# Shaping a minibinder for an Anaerolineales NUDIX protein

A tryptophan on a loop, with prolines, a histidine and leucines nearby, marks this site on a NUDIX domain-containing protein from an Anaerolineales bacterium. The binder, 63 residues long, meets the site mainly through helices 1 and 3. Every structure and binding effect here is computed, and however believable, none has been measured.

Target sequence: MLPFFITNLEENMPTLGVEVVVVKEARILLTLREDIPMWCLPGGGVEAGESVAQAALREVYEETGVQVKLTRLVGVYSRPNWDRGGDHDIVFTAVPISGAPRPLDGEALDVQYFAPDALPPHFFWWQRQRIVDALERHTAVSTLQDAPWPFGAMTADEVRSANRNGTANFKLNDIMVQFIQSGITHCEVGDEL

Starting binder: MKKYTSDQASFVLAFLVRQYKHAKKNGDEETEEEAREEIKELLDDYDIEEFPEAYRKLVKEFL

The two are predicted to dock like this:
Amino acid sequence: MLPFFITNLEENMPTLGVEVVVVKEARILLTLREDIPMWCLPGGGVEAGESVAQAALREVYEETGVQVKLTRLVGVYSRPNWDRGGDHDIVFTAVPISGAPRPLDGEALDVQYFAPDALPPHFFWWQRQRIVDALERHTAVSTLQDAPWPFGAMTADEVRSANRNGTANFKLNDIMVQFIQSGITHCEVGDEL
Amino acid sequence: MKKYTSDQASFVLAFLVRQYKHAKKNGDEETEEEAREEIKELLDDYDIEEFPEAYRKLVKEFL
Repeated sequence: MLPFFITNLEENMPTLGVEVVVVKEARILLTLREDIPMWCLPGGGVEAGESVAQAALREVYEETGVQVKLTRLVGVYSRPNWDRGGDHDIVFTAVPISGAPRPLDGEALDVQYFAPDALPPHFFWWQRQRIVDALERHTAVSTLQDAPWPFGAMTADEVRSANRNGTANFKLNDIMVQFIQSGITHCEVGDEL
Repeated sequence: MKKYTSDQASFVLAFLVRQYKHAKKNGDEETEEEAREEIKELLDDYDIEEFPEAYRKLVKEFL
């Protein structure tokens, strides 16, 4: 008999990603995603063989054409019930070194800097708090951002694939409700500034 | 009358632009043309100033 606690680990593995709050002249860099066309922070999954900081630099460049210097580790933000295995993101702040923001094919539809008080209306609720924390100089927080997964048995990859290929028939209001309404945000470590 | 608020139209526009770019990348000329036509039909119902500022650059690419 296989050990009870070691079964099917690969089916429900949590994912690790990075997000970067790039600040230029009090504005932040956002991308309009291709897979789910909403505005968001540049970022993505950490790949084998790289550190989380290397992933952050790579993802910002790949999505926006901007080379950055990371300046601060804001914290770790967990959505443990989002998708099958939960999503955990490491958030950095950064400043641009070079490159004008531009969408790169296959990554983003658009890239722009926004004032924090004028974010786009179609914006992920979990990232709103991450931006606030970054701009309020939080460092090394660990924060729970819980919400139930709204897509039933579909994985995040299946949702993104269906949206990207135009095969999903998601009603606009349902998509907006799940992505722009607040879930639970609770700083578990490091929130006292 | 307009099907969508300007905020909803922005979201629809982003879906159509993605479909257009995907078809263009794959050489699917029929889907590309259909998406372009749907984008233009959507934009006929709105002045550019009715779109949130975040989407106006994208609107201008198809005017």

Each variant is compared with the reference, the best design so far. Mutations are always in the binder.

## D7Q and A54E

Binder Asp7 makes a backbone hydrogen bond with target His122, while Ala54 lies against target Trp39, Phe114 and Pro120. What happens when both grow longer?

Prediction: The variant is a poorer predicted binder, with no reliable placement. Glutamate may be too large and polar beside those rings, though Gln7 could also contribute.

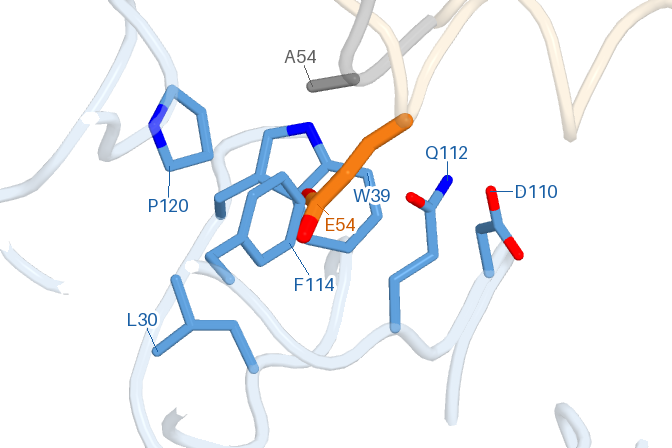
A54E near target Trp39, Phe114 and Pro120, with the old side chain gray, the new one orange and target residues blue. Dashes in these pictures mark polar contacts in a single prediction; the text follows the consensus of the predictions, so the two can differ.

## R18I and K21R

Binder Arg18 hydrogen-bonds to the backbone of target Asp35 and Asn163, and Lys21 only grazes target Glu34, Ala108 and Leu109. How do isoleucine and arginine compare?

Prediction: Predicted affinity rises, and this variant becomes the reference. Ile18 touches the target loop from Glu34 to Pro37, plus Leu109 and Arg164, while Arg21 rests on Leu109. Broader nonpolar contact plausibly outweighs the lost hydrogen bonds.

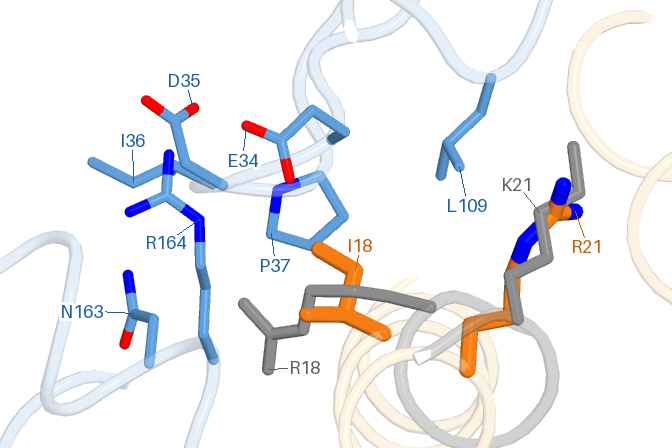
R18I and K21R beside target Asp35, Ile36, Pro37 and Leu109.

## F15M and Y55R

Binder Phe15 contacts target Pro37, Asn163 and Leu172. Tyr55 sits among target Leu32, Trp39, Pro121 and His122 and hydrogen-bonds to the Pro37 backbone. What follows from replacing both rings?

Prediction: Predicted binding is sharply reduced, and the pose is uncertain. Arginine brings charge into largely nonpolar surroundings, a likely cost that cannot be separated from the effect of Met15.

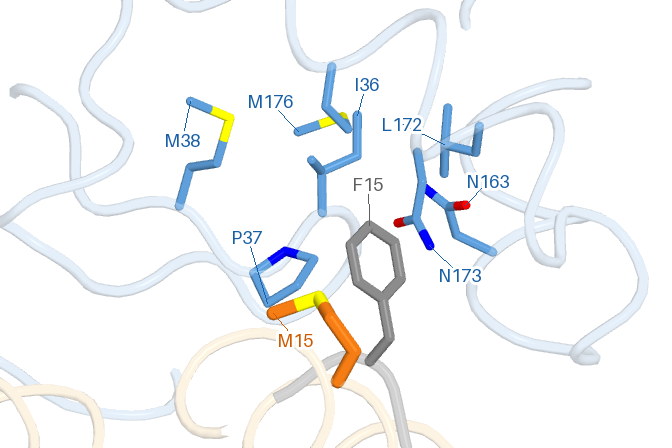
F15M near target Pro37, Asn163 and Leu172.

## I18M and R21M

Binder Ile18 covers the target loop around Ile36, and Arg21 leans on target Leu109. How does methionine do at both positions?

Prediction: A large predicted loss follows, with no trustworthy pose. Being nonpolar is apparently not enough; isoleucine's branched shape or arginine's charged tip may matter.

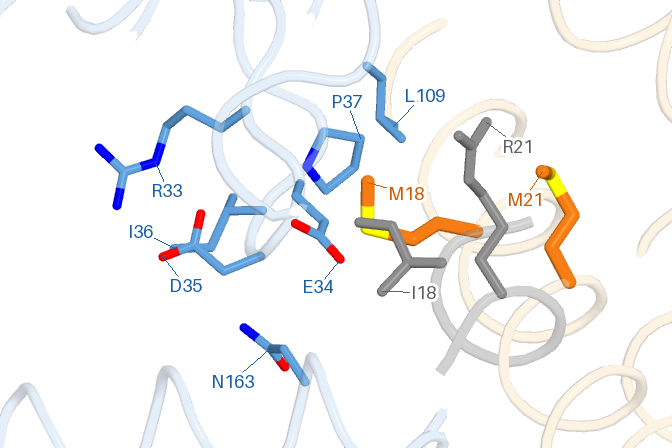
I18M and R21M near target Glu34, Ile36, Pro37 and Leu109.

## F11L and A54L

Binder Phe11 touches target Met38, His122 and Met176. Ala54 contacts target Trp39 and Phe114, with a backbone hydrogen bond to Trp39. What do two leucines bring?

Prediction: The variant is far inferior by the score, and its position is unresolved. Leucine may overfill the space at 54, offer too little flat surface at 11, or both.

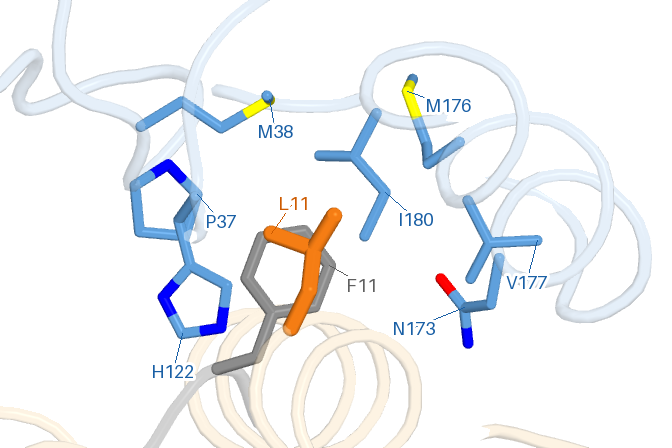
F11L near target Met38, His122 and Met176.

## D7H and L58N

Binder Asp7 has its backbone bond with target His122, and Leu58 meets target Leu32 and Leu109. How do histidine and asparagine fare?

Prediction: Predicted affinity falls steeply, and no dependable complex emerges. A polar amide probably suits the two target leucines poorly, although His7 may share responsibility.

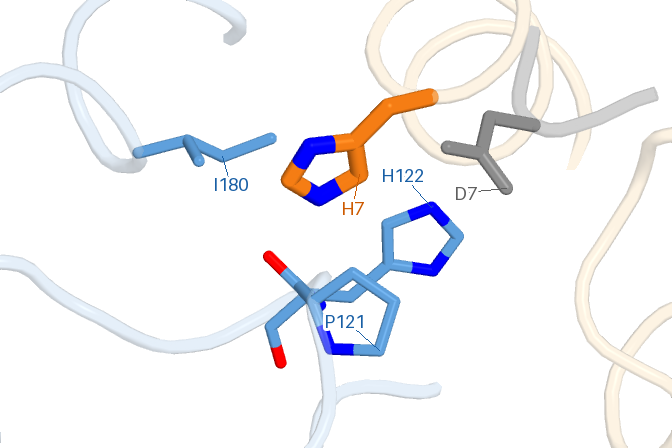
D7H near target Pro121 and His122.

## A54K and K57E

Binder Ala54 adjoins target Trp39 and Phe114, and Lys57 forms a salt bridge with target Asp110. What is the effect of adding one charge and reversing another?

Prediction: This is a much poorer predicted binder, without a settled pose. Glu57 would be expected to repel Asp110, and Lys54 may crowd the aromatic rings.

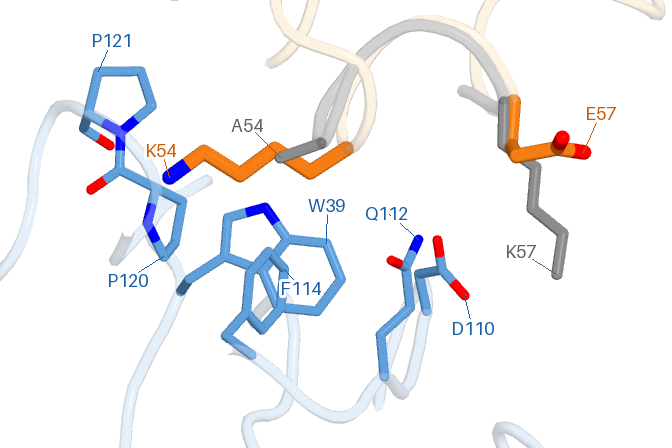
A54K and K57E near target Trp39, Asp110 and Phe114.

## R21Q and A54P

Binder Arg21 contacts target Leu109, while Ala54 bonds through its backbone to target Trp39. Where do glutamine and proline lead?

Prediction: The predicted loss is large, and the docking is doubtful. Proline lacks a backbone NH and could disturb local hydrogen bonding, while glutamine removes reach and charge at 21.

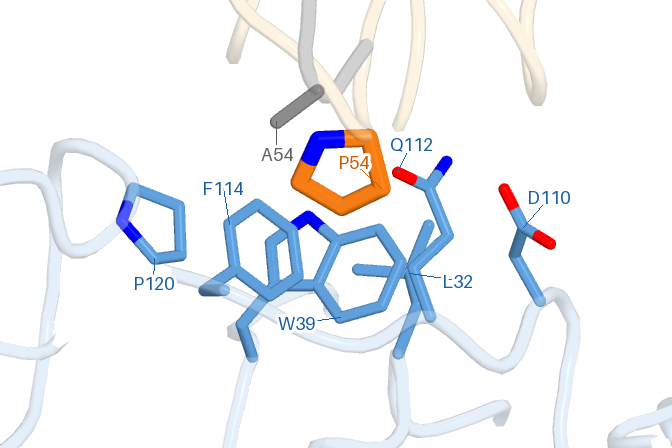
A54P near target Trp39, Gln112 and Phe114.

## D7N and K57N

Binder Asp7 bonds with target His122, and Lys57 pairs with target Asp110. What happens when both charges give way to asparagine?

Prediction: Predicted binding is greatly improved, making this the new reference. Asn7 keeps the backbone bond and adds contact with target Pro121, while Asn57 hydrogen-bonds to Asp110. Elsewhere, binder Val17 reaches target Leu109, Ala54 gains a backbone bond with target Gln112, and Tyr55 switches its hydrogen bond from target Pro37 to Trp39. Neutral amides may be easier to bury, though their separate contributions are unknown.

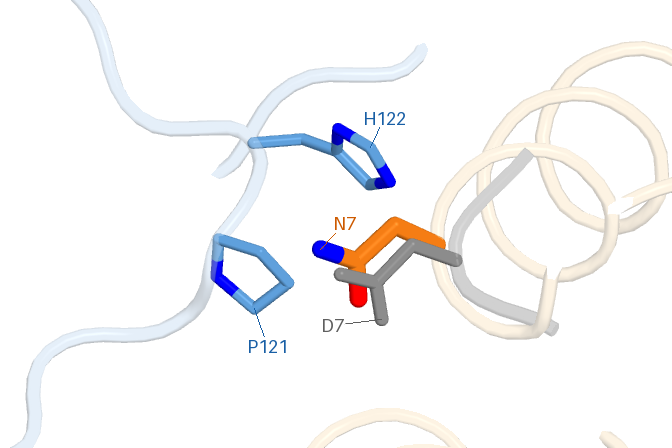
D7N beside target Pro121 and His122.

## I18W and Y55F

Binder Ile18 lies along target Glu34 to Pro37, and Tyr55 hydrogen-bonds to target Trp39. How do a bigger side chain at 18 and a missing hydroxyl at 55 play out?

Prediction: Predicted affinity falls a long way, leaving the arrangement unclear. Tryptophan may be too bulky for the loop, and phenylalanine has no hydroxyl for hydrogen bonding.

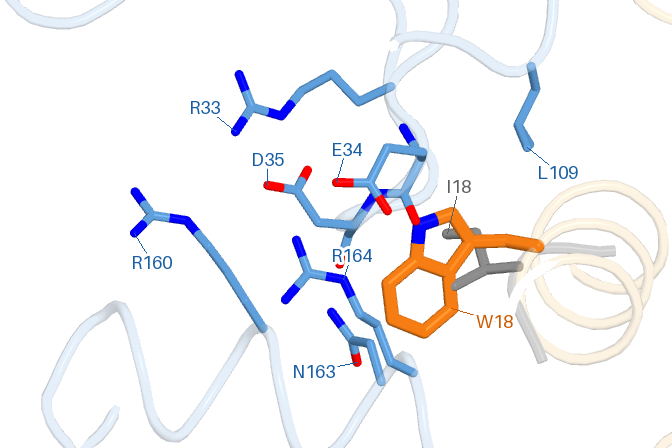
I18W near target Glu34, Asp35 and Arg164.

## F11W and F15T

Binder Phe11 now touches target Pro37, His122, Leu172, Ile175 and Met176, and Phe15 contacts Pro37 and Asn163. What comes of enlarging one and shrinking the other?

Prediction: The result is a predicted gain, and both mutations enter the reference. Trp11 keeps those partners except Ile175, while Thr15 scarcely reaches Pro37. The contacts do not explain the gain, but a ring at 15 appears dispensable.

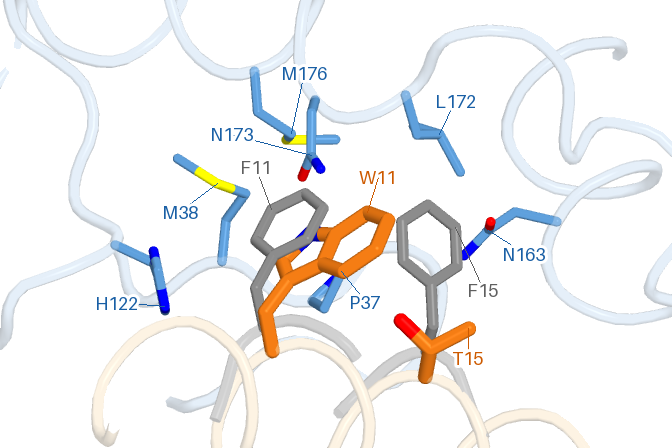
F11W and F15T beside target Pro37, His122, Leu172 and Met176.

## W11F and T15N

Binder Trp11 sits against target Pro37, His122, Leu172 and Met176, with Thr15 at the fringe of Pro37. How do phenylalanine and asparagine compare?

Prediction: Predicted binding is essentially unchanged, so the reference stays. Phe11 keeps those contacts and adds target Asn173, and Asn15 hydrogen-bonds to target Asn163, but binder Leu58 loses touch with target Leu109. Either ring seems workable at 11 alongside a small polar residue at 15.

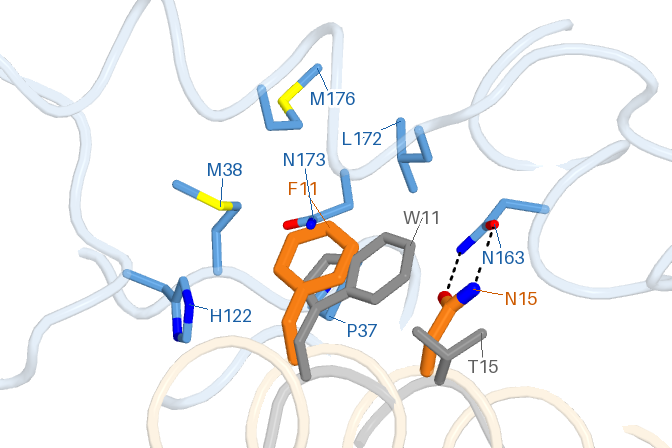
W11F and T15N beside target Pro37, Asn163, Leu172 and Asn173.

## H22K and N57E

Binder His22 rests against target Arg164 and hydrogen-bonds to Asn165, while Asn57 bonds to target Asp110. What do charged replacements do?

Prediction: The variant is a far poorer predicted binder and cannot be placed with confidence. Each mutation would bring like charges together, Lys22 near Arg164 and Glu57 near Asp110, which plausibly explains the loss.

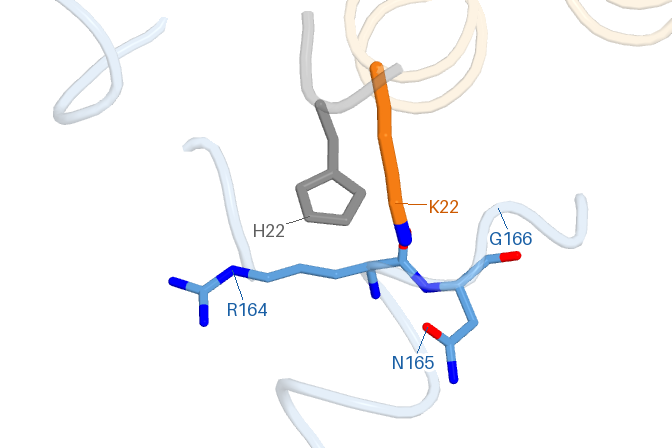
H22K near target Arg164, Asn165 and Gly166.

## N7D and N57K

Binder Asn7 contacts target Pro121 and His122, and Asn57 hydrogen-bonds to target Asp110. What if the original residues return in this newer background?

Prediction: The variant is inferior by the score, and the asparagines stay. Asp7 holds the same contacts and Lys57 restores the salt bridge, but binder Leu58 parts from target Leu32 and Leu109. The salt bridge may not make up for that lost nonpolar contact.

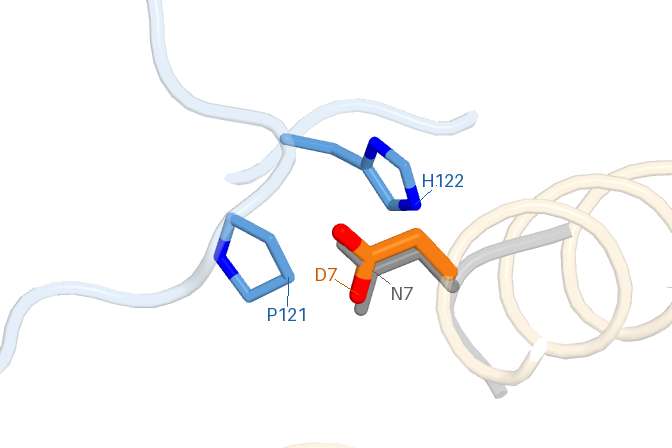
N7D beside target Pro121 and His122.

## H22L and L58H

Binder His22 engages target Arg164 and Asn165, and Leu58 touches target Leu32 and Leu109. What happens when the two residue types trade places?

Prediction: Predicted binding is heavily reduced, with no credible pose. Leu22 cannot make a side-chain hydrogen bond, and His58 would present a polar ring to two leucines; either could be costly.

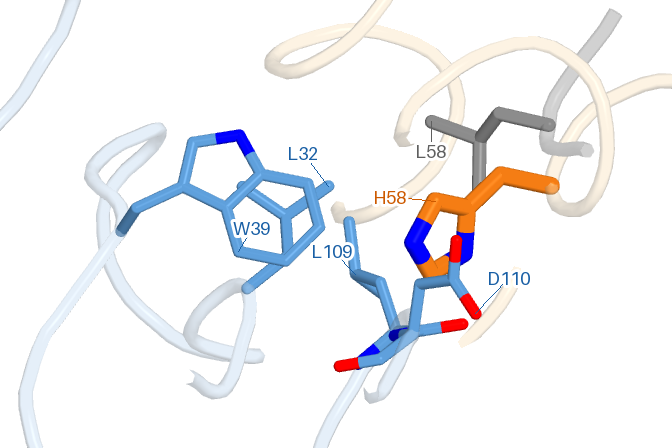
L58H near target Leu32 and Leu109.

## The final design

The best design is the F11W and F15T variant, which also carries D7N, R18I, K21R and K57N. It is a far better predicted binder than the start, with a confidently modelled interface.

Final binder: MKKYTSNQASWVLATLVIQYRHAKKNGDEETEEEAREEIKELLDDYDIEEFPEAYRNLVKEFL

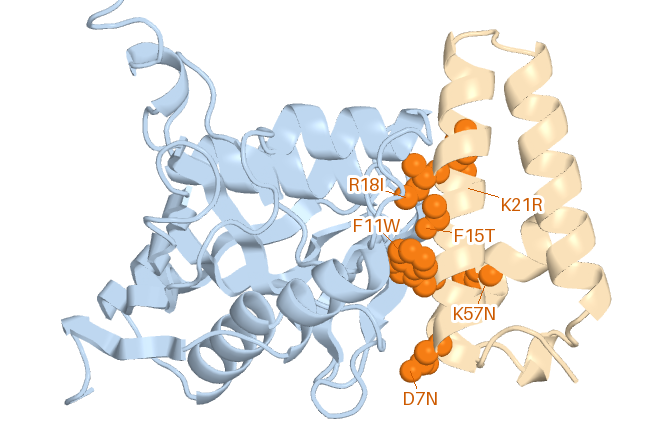
The final complex, with the target pale blue, the binder pale orange and side chains that differ from the start as orange spheres.

## What this target wants

Because mutations came in pairs, each preference is an inference. On binder helix 1, the predictions favor an aromatic ring at 11 against target Pro37, His122 and Met176, with a small polar residue at 15. They also favor isoleucine at 18 along the Glu34 to Pro37 loop, arginine at 21 beside Leu109, and histidine at 22 by Arg164 and Asn165.

On binder helix 3, they favor alanine at 54 against target Trp39 and Phe114, tyrosine at 55 for both nonpolar contact and hydrogen bonding, and leucine at 58 against Leu32 and Leu109. Asparagines at binder positions 7 and 57, facing target His122 and Asp110, are preferred together over the original charged pair.

The predictions argue against larger residues or proline at 54, methionine or tryptophan at 18, polar residues at 58, and like charges facing target Asp110 or Arg164.